# Designing a minibinder against a helix-turn-helix transcriptional regulator

The target was a helix-turn-helix transcriptional regulator from Alphaproteobacteria, shown here as a sequence that may be one domain of the protein. Regulators of this family typically bind DNA.

Target sequence: MTTTPDTETTADLLRALGHATRLELVRALREGERSVGDIEAATGVSQPGLSQQLAVLRKADLVTTRREAKQVFYRLNTERFAALAKLCGELAAPGGEPPSPPGDLPGGSSAAVFARVG

The site posed a mixed chemical problem. Much of its rim was basic, with R15, R22, R58, K59, R66, R67 and K70 all close to the binder. Between these charges lay small nonpolar patches, formed by V36, P48, A55, V56 and V72, and short polar stretches around S51 and Q52. A binder therefore needed acidic groups for the rim and well-sized nonpolar groups for the patches, without putting either in the wrong place.

The starting point was a 64-residue helical minibinder.

Starting design: MTEKEIKEIAKKGYKIMKDYFESLGEEEYENIPGYEKVKKILEEHDVSWAEFIYYVMEYLEEQQ

Here is the predicted structure of the unmutated complex.
Amino acid sequence: MTTTPDTETTADLLRALGHATRLELVRALREGERSVGDIEAATGVSQPGLSQQLAVLRKADLVTTRREAKQVFYRLNTERFAALAKLCGELAAPGGEPPSPPGDLPGGSSAAVFARVG
Amino acid sequence: MTEKEIKEIAKKGYKIMKDYFESLGEEEYENIPGYEKVKKILEEHDVSWAEFIYYVMEYLEEQQ
């Protein structure tokens, strides 16, 4: 069950995501936990900037990290992203109901007879 | 090198780059203050930037 974060927490999360490089790092972590070296190879972001930008994400609790020997690994904190997705969904549908998808292609006829097809 | 020794190196490097870490994510630096001095310290002790940042963040989180 995902809880809605408070306003201050939400602002911190959005501030951390509001950077092109950090969005690329988040995308690189969608496949799962990666070492810093693997993230560097996948994104082309070099040190020390790579680890510094990951630290911004860590400060906002958007990623978690662990160390194993001399390697450092990062993974997404998916619960935080789920909370943001829930908030964004609520904002996109004022009054409670999600908007309907765009209409289908124009049809040429009335559809009143569906219930009688046997 | 022990974990205690790496943590002390991270604390030392943090103090050299303190302004950068205190504004983490809020300012962009064209030239990071203290970068070259910290780079030399890390190279001398065979500590990677990833390890350094990991332990700086551990230190900062412990201050809460």

Its third helix supplied most of the interface. The binder's W49, A50, I53, Y54 and M57 covered nonpolar and polar ground, while its E51 and E61 faced basic target residues. L24 and E28, in a loop, and Y20 and Y35, on the first two helices, added contacts at the edges. Each design below was compared with the incumbent, the best design so far. All structures and binding effects described here are computational predictions; none was measured in the laboratory.

## 1. E58Y

Position 58 lies on the binder's third helix. In the starting design, E58 only grazed the target's R58, with no steady salt bridge. The substitution replaced its acid with a large aromatic ring.

It was predicted to be neutral, and the incumbent kept E58. Y58 touched the target's R58 as lightly as the glutamate had. With so little contact before or after, the exchange of charge for aromatic surface probably had little to act on.

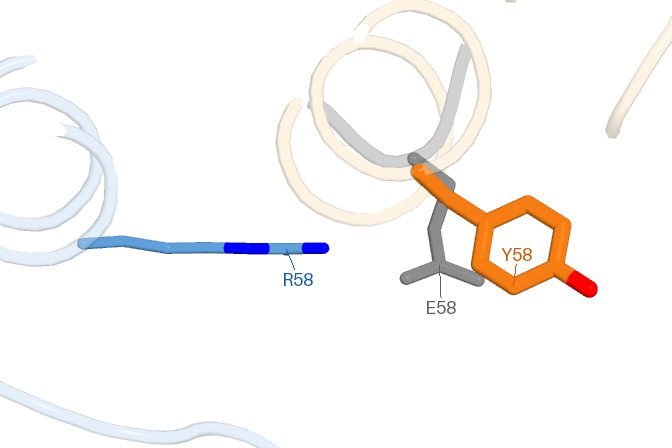
Close-up of E58Y beside the target's R58, with the old side chain in gray, the new one in orange and the target in blue. Here and below, any dashes link polar atoms that lie close in one sampled model; some don't hold up in repeat predictions, and the text doesn't count them.

## 2. I53E

I53, also on the third helix, packed against the target's S51. This substitution put a negatively charged side chain in place of a nonpolar one.

The change was predicted to be deleterious, so I53 stayed. E53 still packed against S51, and the binder's E28 and Y29 gained contacts with H19, Q52 and Q53 of the target. Those gains evidently did not compensate. A likely reason is that the new charge found no basic partner here.

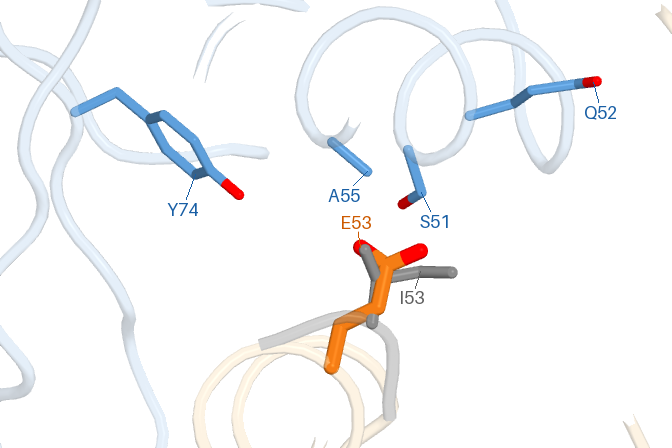
Close-up of I53E with the target's S51, Q52, A55 and Y74.

## 3. I53F

The same isoleucine, resting on S51, was next exchanged for phenylalanine, which is nonpolar like isoleucine but larger and aromatic.

This substitution was predicted to be beneficial, and F53 was carried forward into a new incumbent. The ring packed on S51 and also on Q52 and A55 of the target. Its larger nonpolar surface probably suited this shallow mix of small and polar residues better than isoleucine did.

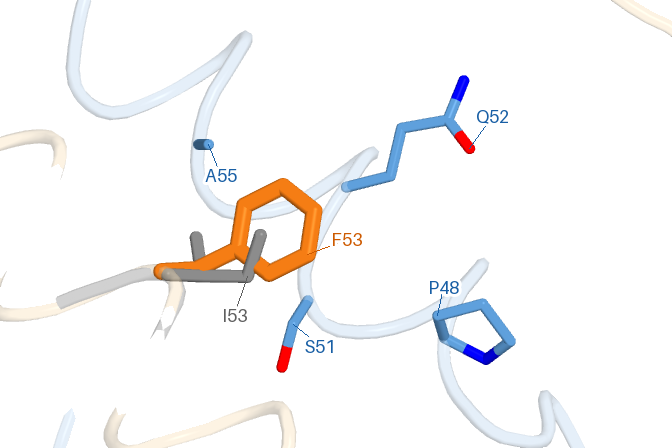
Close-up of I53F with the target's P48, S51, Q52 and A55.

## 4. I6L

I6 sits on the binder's first helix and had no steady contact with the target. Leucine kept the position nonpolar and changed only the branching of the side chain.

Against the incumbent, the design was predicted to be neutral and was not adopted. L6 brushed the target's R67, and elsewhere the binder's E58 formed a salt bridge with the target's R58. Neither contact was matched by a predicted gain, perhaps because such a conservative change at the margin alters little.

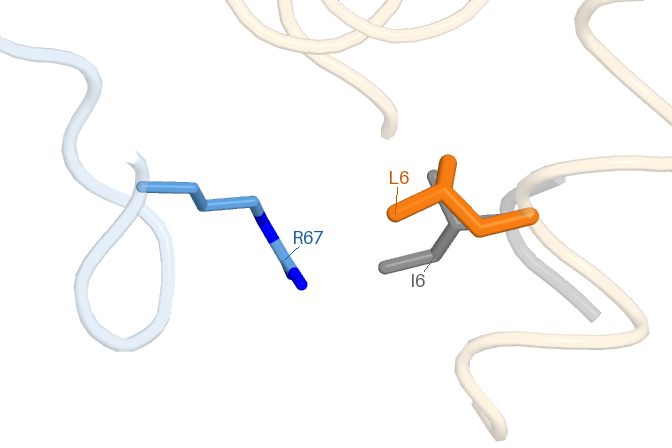
Close-up of I6L with the target's R67.

## 5. E58G + E61W

Two substitutions were made on the third helix. E58 had only grazed the target's R58, whereas E61 held a salt bridge with that same arginine. Glycine removed one side chain, and tryptophan replaced the other acid with a bulky aromatic.

Together they were predicted to be deleterious, and neither was kept. G58 and W61 made only light contact with R58, and W61 also skimmed K59. Loss of the E61 salt bridge is a plausible cause, but the pair was not separated, so the glycine may have contributed.

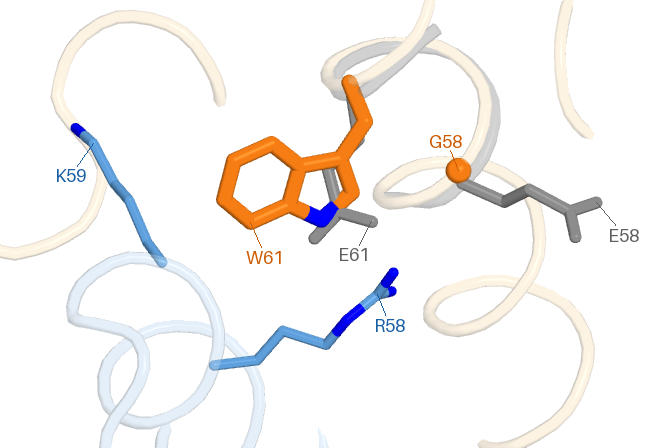
Close-up of E58G and E61W with the target's R58 and K59.

## 6. K7R

K7, on the first helix, had no steady contact with the target. Arginine preserved its positive charge while changing the shape of the group that carries it.

The substitution was predicted to be neutral, leaving K7 in the incumbent. R7 did not reach the target either. A salt bridge appeared between the binder's E58 and the target's R58, but it brought no predicted advantage. Like charge at a site away from the interface is consistent with this result.

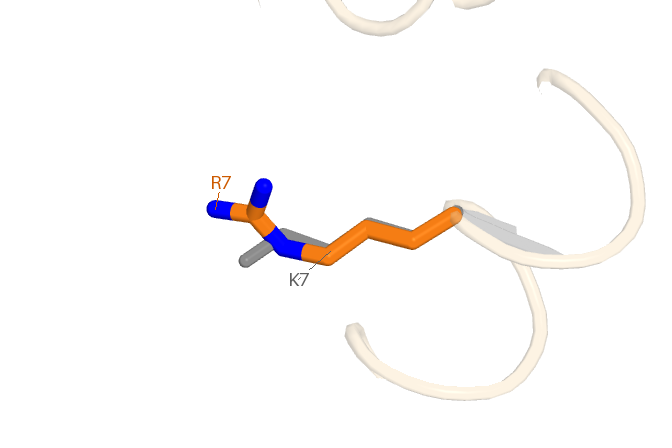
Close-up of K7R, with no target residue close enough to be drawn.

## 7. D46N

D46 lies in the loop before the third helix, where its backbone hydrogen-bonded to the target's K70. Asparagine is similar in size but lacks the negative charge.

Predicted binding was unchanged: the substitution was neutral, and D46 remained. N46 made the same backbone hydrogen bond to K70. Because that bond does not depend on the side chain, the lost charge probably mattered little.

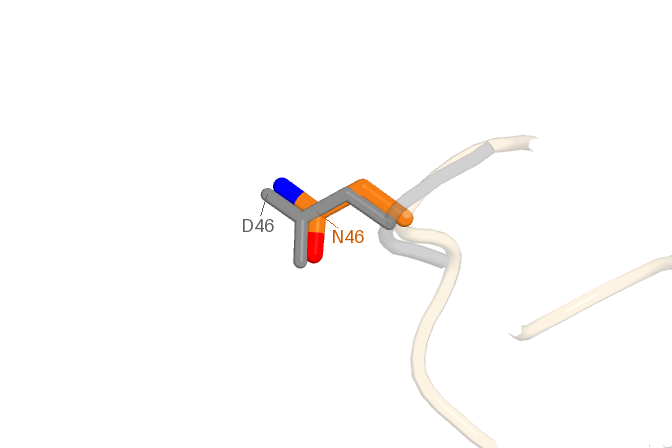
Close-up of D46N, with no target residue close enough to be drawn.

## 8. A50L

A50, near the start of the third helix, packed its small methyl group against the target's V36 and V72. Leucine offered more nonpolar surface at the same point.

The effect was predicted to be strongly deleterious, and the incumbent retained A50. L50 still packed on both valines, and Y54 gained packing on the target's R58. However, D46 lost its backbone bond to K70, W49 its packing on Q47, and E51 its packing on K70. The extra bulk probably disturbed the fit around a position with room for only a small side chain.

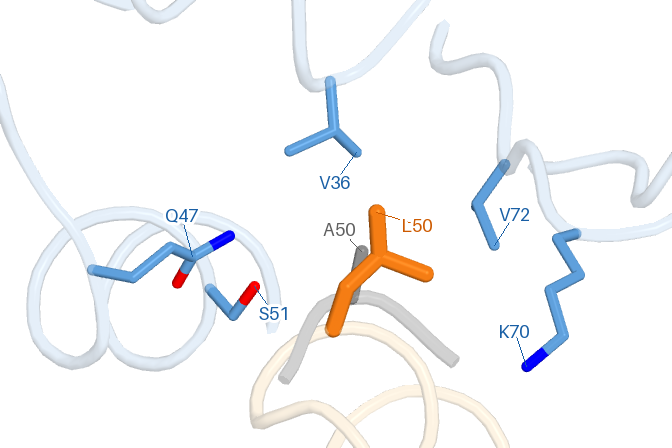
Close-up of A50L with the target's V36, Q47, S51, K70 and V72.

## 9. A50P + F53T

This design paired two substitutions on the third helix. A50 packed on V36 and V72, and F53 covered S51, Q52 and A55. Proline altered the backbone as well as the side chain at position 50, while threonine gave position 53 a smaller, more polar group.

The combination was predicted to be deleterious and was set aside. P50 kept its valine contacts, but T53 packed only on S51. The reduced nonpolar surface at position 53 may explain part of the loss. Proline, which fits poorly within helices, may explain some too, and the design cannot divide the blame.

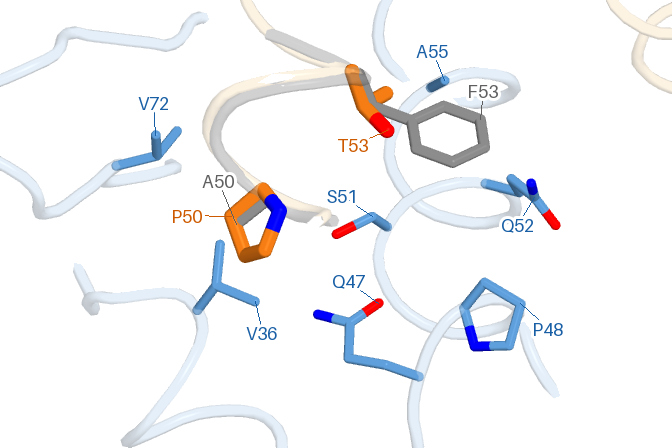
Close-up of A50P and F53T with the target's V36, Q47, P48, S51, Q52, A55 and V72.

## 10. M57W

M57, farther along the third helix, packed on the target's A55, R58 and K59. Tryptophan replaced this flexible side chain with a larger, rigid one.

A strongly deleterious effect was predicted, so M57 was retained. W57 packed on the same three residues, and the contacts alone do not explain the size of the loss. The rigid bulk may have fitted less comfortably than methionine.

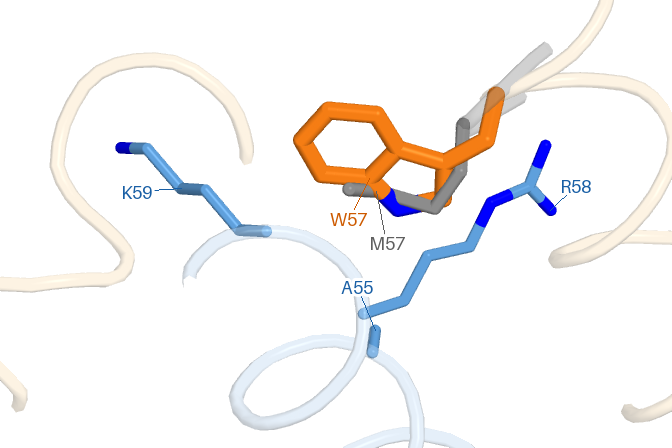
Close-up of M57W with the target's A55, R58 and K59.

## 11. L24R + E58R

L24, in the loop after the first helix, packed on A55, V56 and K59 and made a backbone hydrogen bond to K59. E58 only grazed the target's R58. Both positions received arginine.

The paired substitutions were predicted to be deleterious, and the incumbent kept L24 and E58. R24 formed a salt bridge with the target's D12 but came close to its R15, which carries the same charge; the former L24 contacts were gone. R58 on the binder had no steady contact. Trading nonpolar packing for positive charge on a basic surface is a likely problem, though the two changes were not tested apart.

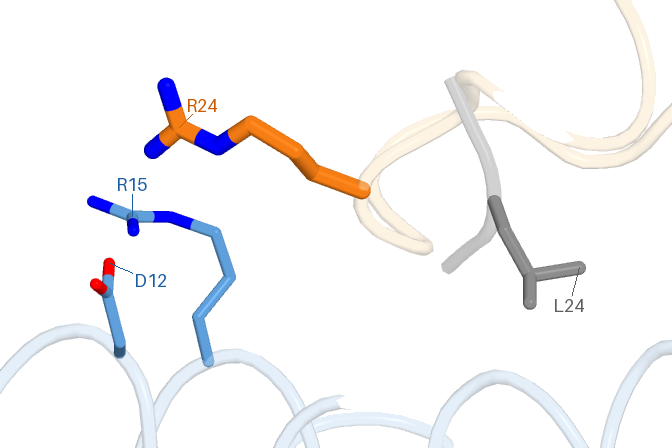
Close-up of L24R with the target's D12 and R15, the old binder laid onto the new pose.

## 12. Y35T + Y54F

Y35, on the second helix, packed on the target's P48. Y54, on the third, packed on T65, R66, R67 and V72, and its backbone hydrogen-bonded to R58. Threonine made position 35 much smaller, while phenylalanine removed only the hydroxyl at position 54.

The pair was predicted to be beneficial, and both substitutions entered the new incumbent. T35 merely grazed P48, while F54 kept every listed contact of Y54. Elsewhere, the side chain of Y20 hydrogen-bonded to the backbone of Q52, E28 formed a salt bridge with R22, and I32 packed on Q52. Less bulk at position 35 may have let these neighbors settle, but the pair does not show which substitution mattered.

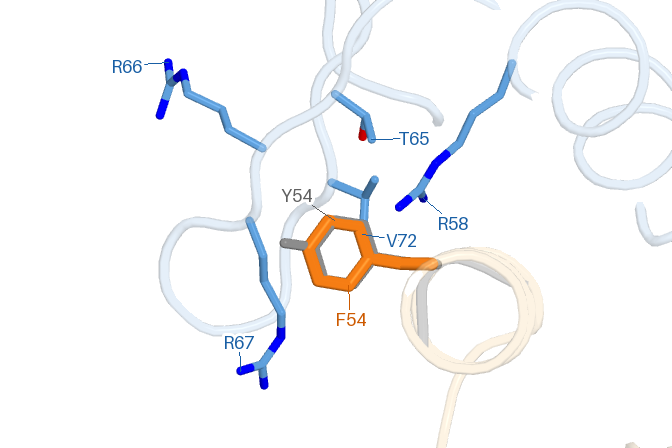
Close-up of Y54F with the target's R58, T65, R66, R67 and V72.

## 13. A50V

Position 50 was tested again, now in the updated incumbent. A50 still packed on V36 and V72, and valine added a modest amount of branched nonpolar bulk.

This was predicted to be strongly deleterious, and alanine stayed. V50 held both valine contacts, and E3 gained a salt bridge with R67. In exchange, E51 lost its salt bridge with R67, and F54 its packing on R66. As with leucine, extra size at this tight position is the likeliest reason.

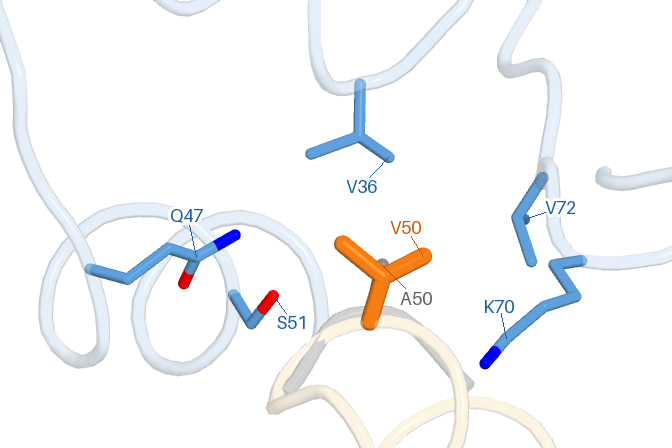
Close-up of A50V with the target's V36, Q47, S51, K70 and V72.

## 14. I6L + N31E

I6 now lightly touched the target's R67, and N31, in a loop, had no steady contact. Leucine was paired with a newly introduced acid at position 31.

The two substitutions were jointly predicted to be neutral and were not carried forward. L6 touched R67 as lightly as before, and E31 reached nothing steadily. An added charge without a partner would be expected to contribute little.

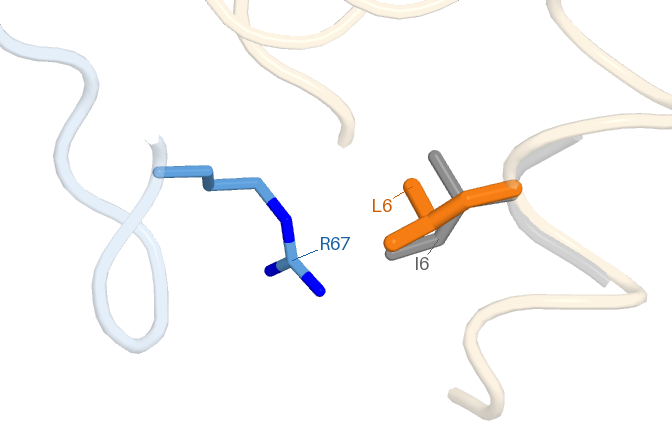
Close-up of I6L with the target's R67.

## 15. E27I

E27, a loop residue, had no steady contact with the target. Isoleucine exchanged its charge for a nonpolar side chain.

No meaningful change was predicted; the substitution was neutral, and E27 stayed. I27 also made no steady contact, which fits a position whose side chain has little direct role.

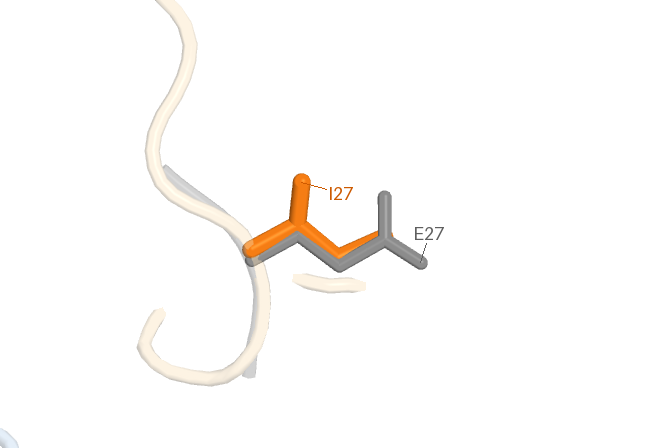
Close-up of E27I, with no target residue close enough to be drawn.

## 16. I32A

I32, in the loop before the second helix, packed on the target's Q52. Alanine cut this side chain back to a methyl group.

The outcome was predicted to be neutral, and I32 remained in the incumbent. A32 only skimmed Q52. The lost packing was probably a minor part of the interface, since Q52 was also held by other binder residues.

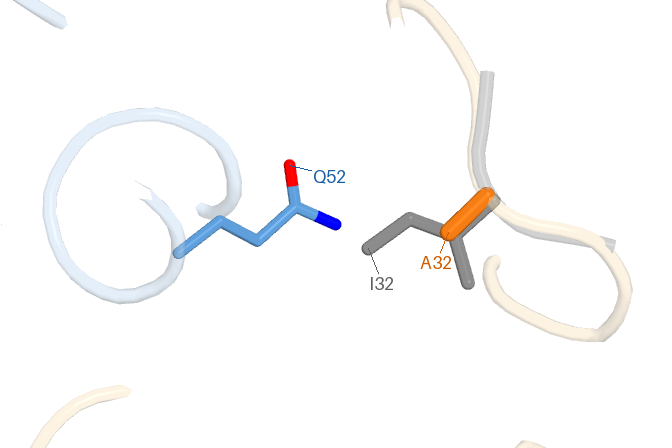
Close-up of I32A with the target's Q52.

## 17. N31E + T35Y

N31 had no steady contact, and T35 only grazed P48. This design introduced glutamate at the first position and restored the original tyrosine at the second.

It was predicted to be deleterious, so N31 and T35 were kept. Y35 packed on P48 again, and E28 hydrogen-bonded to H19. Yet Y20 lost its bond to the backbone of Q52, L24 its packing on K59, and E28 its salt bridge with R22. The bulk of Y35 may have disfavored those contacts. N31E had been neutral alongside I6L, which points toward position 35 without proving it.

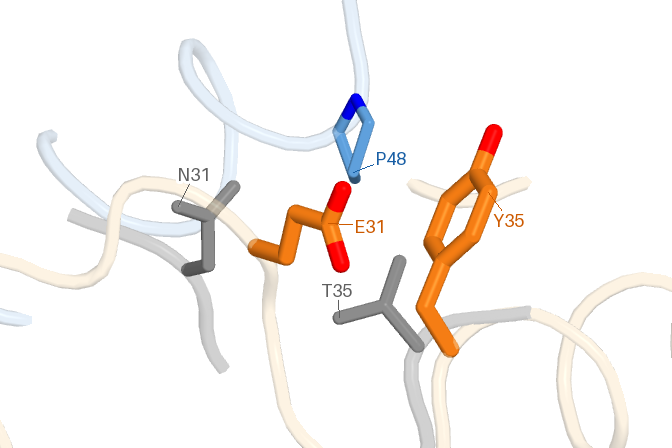
Close-up of N31E and T35Y with the target's P48.

## 18. E28P

E28, in the loop after the first helix, packed on the target's H19 and formed a salt bridge with R22. Proline removed the acid and restricted the backbone.

The substitution was predicted to be deleterious, and E28 was retained. P28 had no steady contact with the target. Y29 gained packing on Q52, but I32 lost its own. The missing negative charge opposite R22 offers the simplest explanation.

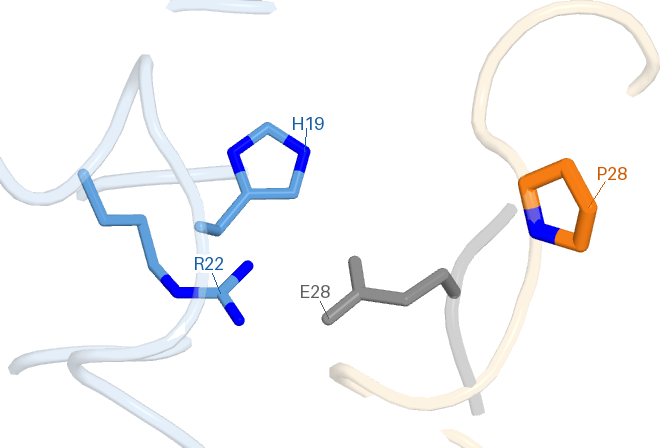
Close-up of E28P with the target's H19 and R22.

## Final design

The best design overall was the incumbent that emerged from design 12. It carried I53F, Y35T and Y54F, and its predicted improvement over the starting design was large.

Final sequence: MTEKEIKEIAKKGYKIMKDYFESLGEEEYENIPGTEKVKKILEEHDVSWAEFFFYVMEYLEEQQ

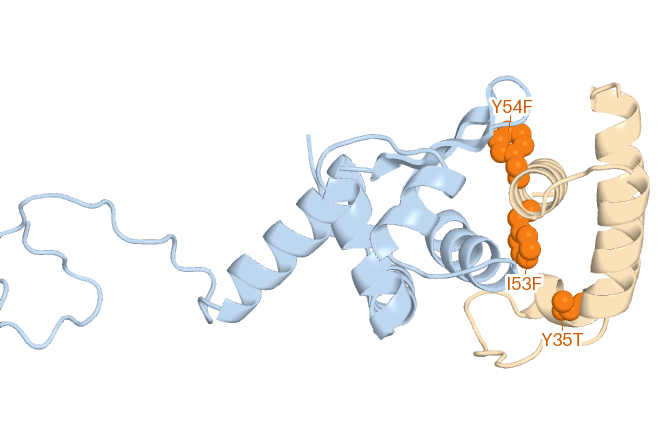
The whole final complex, with the target in pale blue, the binder in pale orange and the side chains that differ from the start as orange spheres.

## What this target wants from a binder

The predictions favored a third helix that presents small, aromatic and flexible nonpolar side chains in specific places. Position 50 called for alanine against V36 and V72: leucine and valine were each strongly unfavorable, and proline failed in a pair. Position 53 favored phenylalanine over S51, Q52 and A55, with isoleucine weaker and glutamate worse still. Methionine suited position 57 far better than tryptophan. An aromatic at position 54 served the surface around T65 to V72, and its hydroxyl appeared dispensable, although Y54F was tested only with Y35T.

Position 35 seemed to prefer a small side chain, a lesson drawn from two paired designs. Leucine at position 24 supplied nonpolar packing on A55 and V56, and the paired arginine design argued against adding positive charge there.

Acids belonged where they met the basic rim. E28 opposite R22 had direct support from a single substitution. E61 opposite R58 had weaker support, because its replacement was paired with E58G. E51 bridged R67 and K70 but was never substituted itself, so its importance rests on contacts alone.

Changes at positions 6, 7, 27, 32 and 46 were predicted to matter little, as was tyrosine at 58. The main things to avoid were extra bulk at position 50, a rigid tryptophan at 57, and a charge at 53 with no partner. Keeping a contact was also no guarantee: several unfavorable substitutions touched the same target residues as before, so fit deserved as much attention as reach.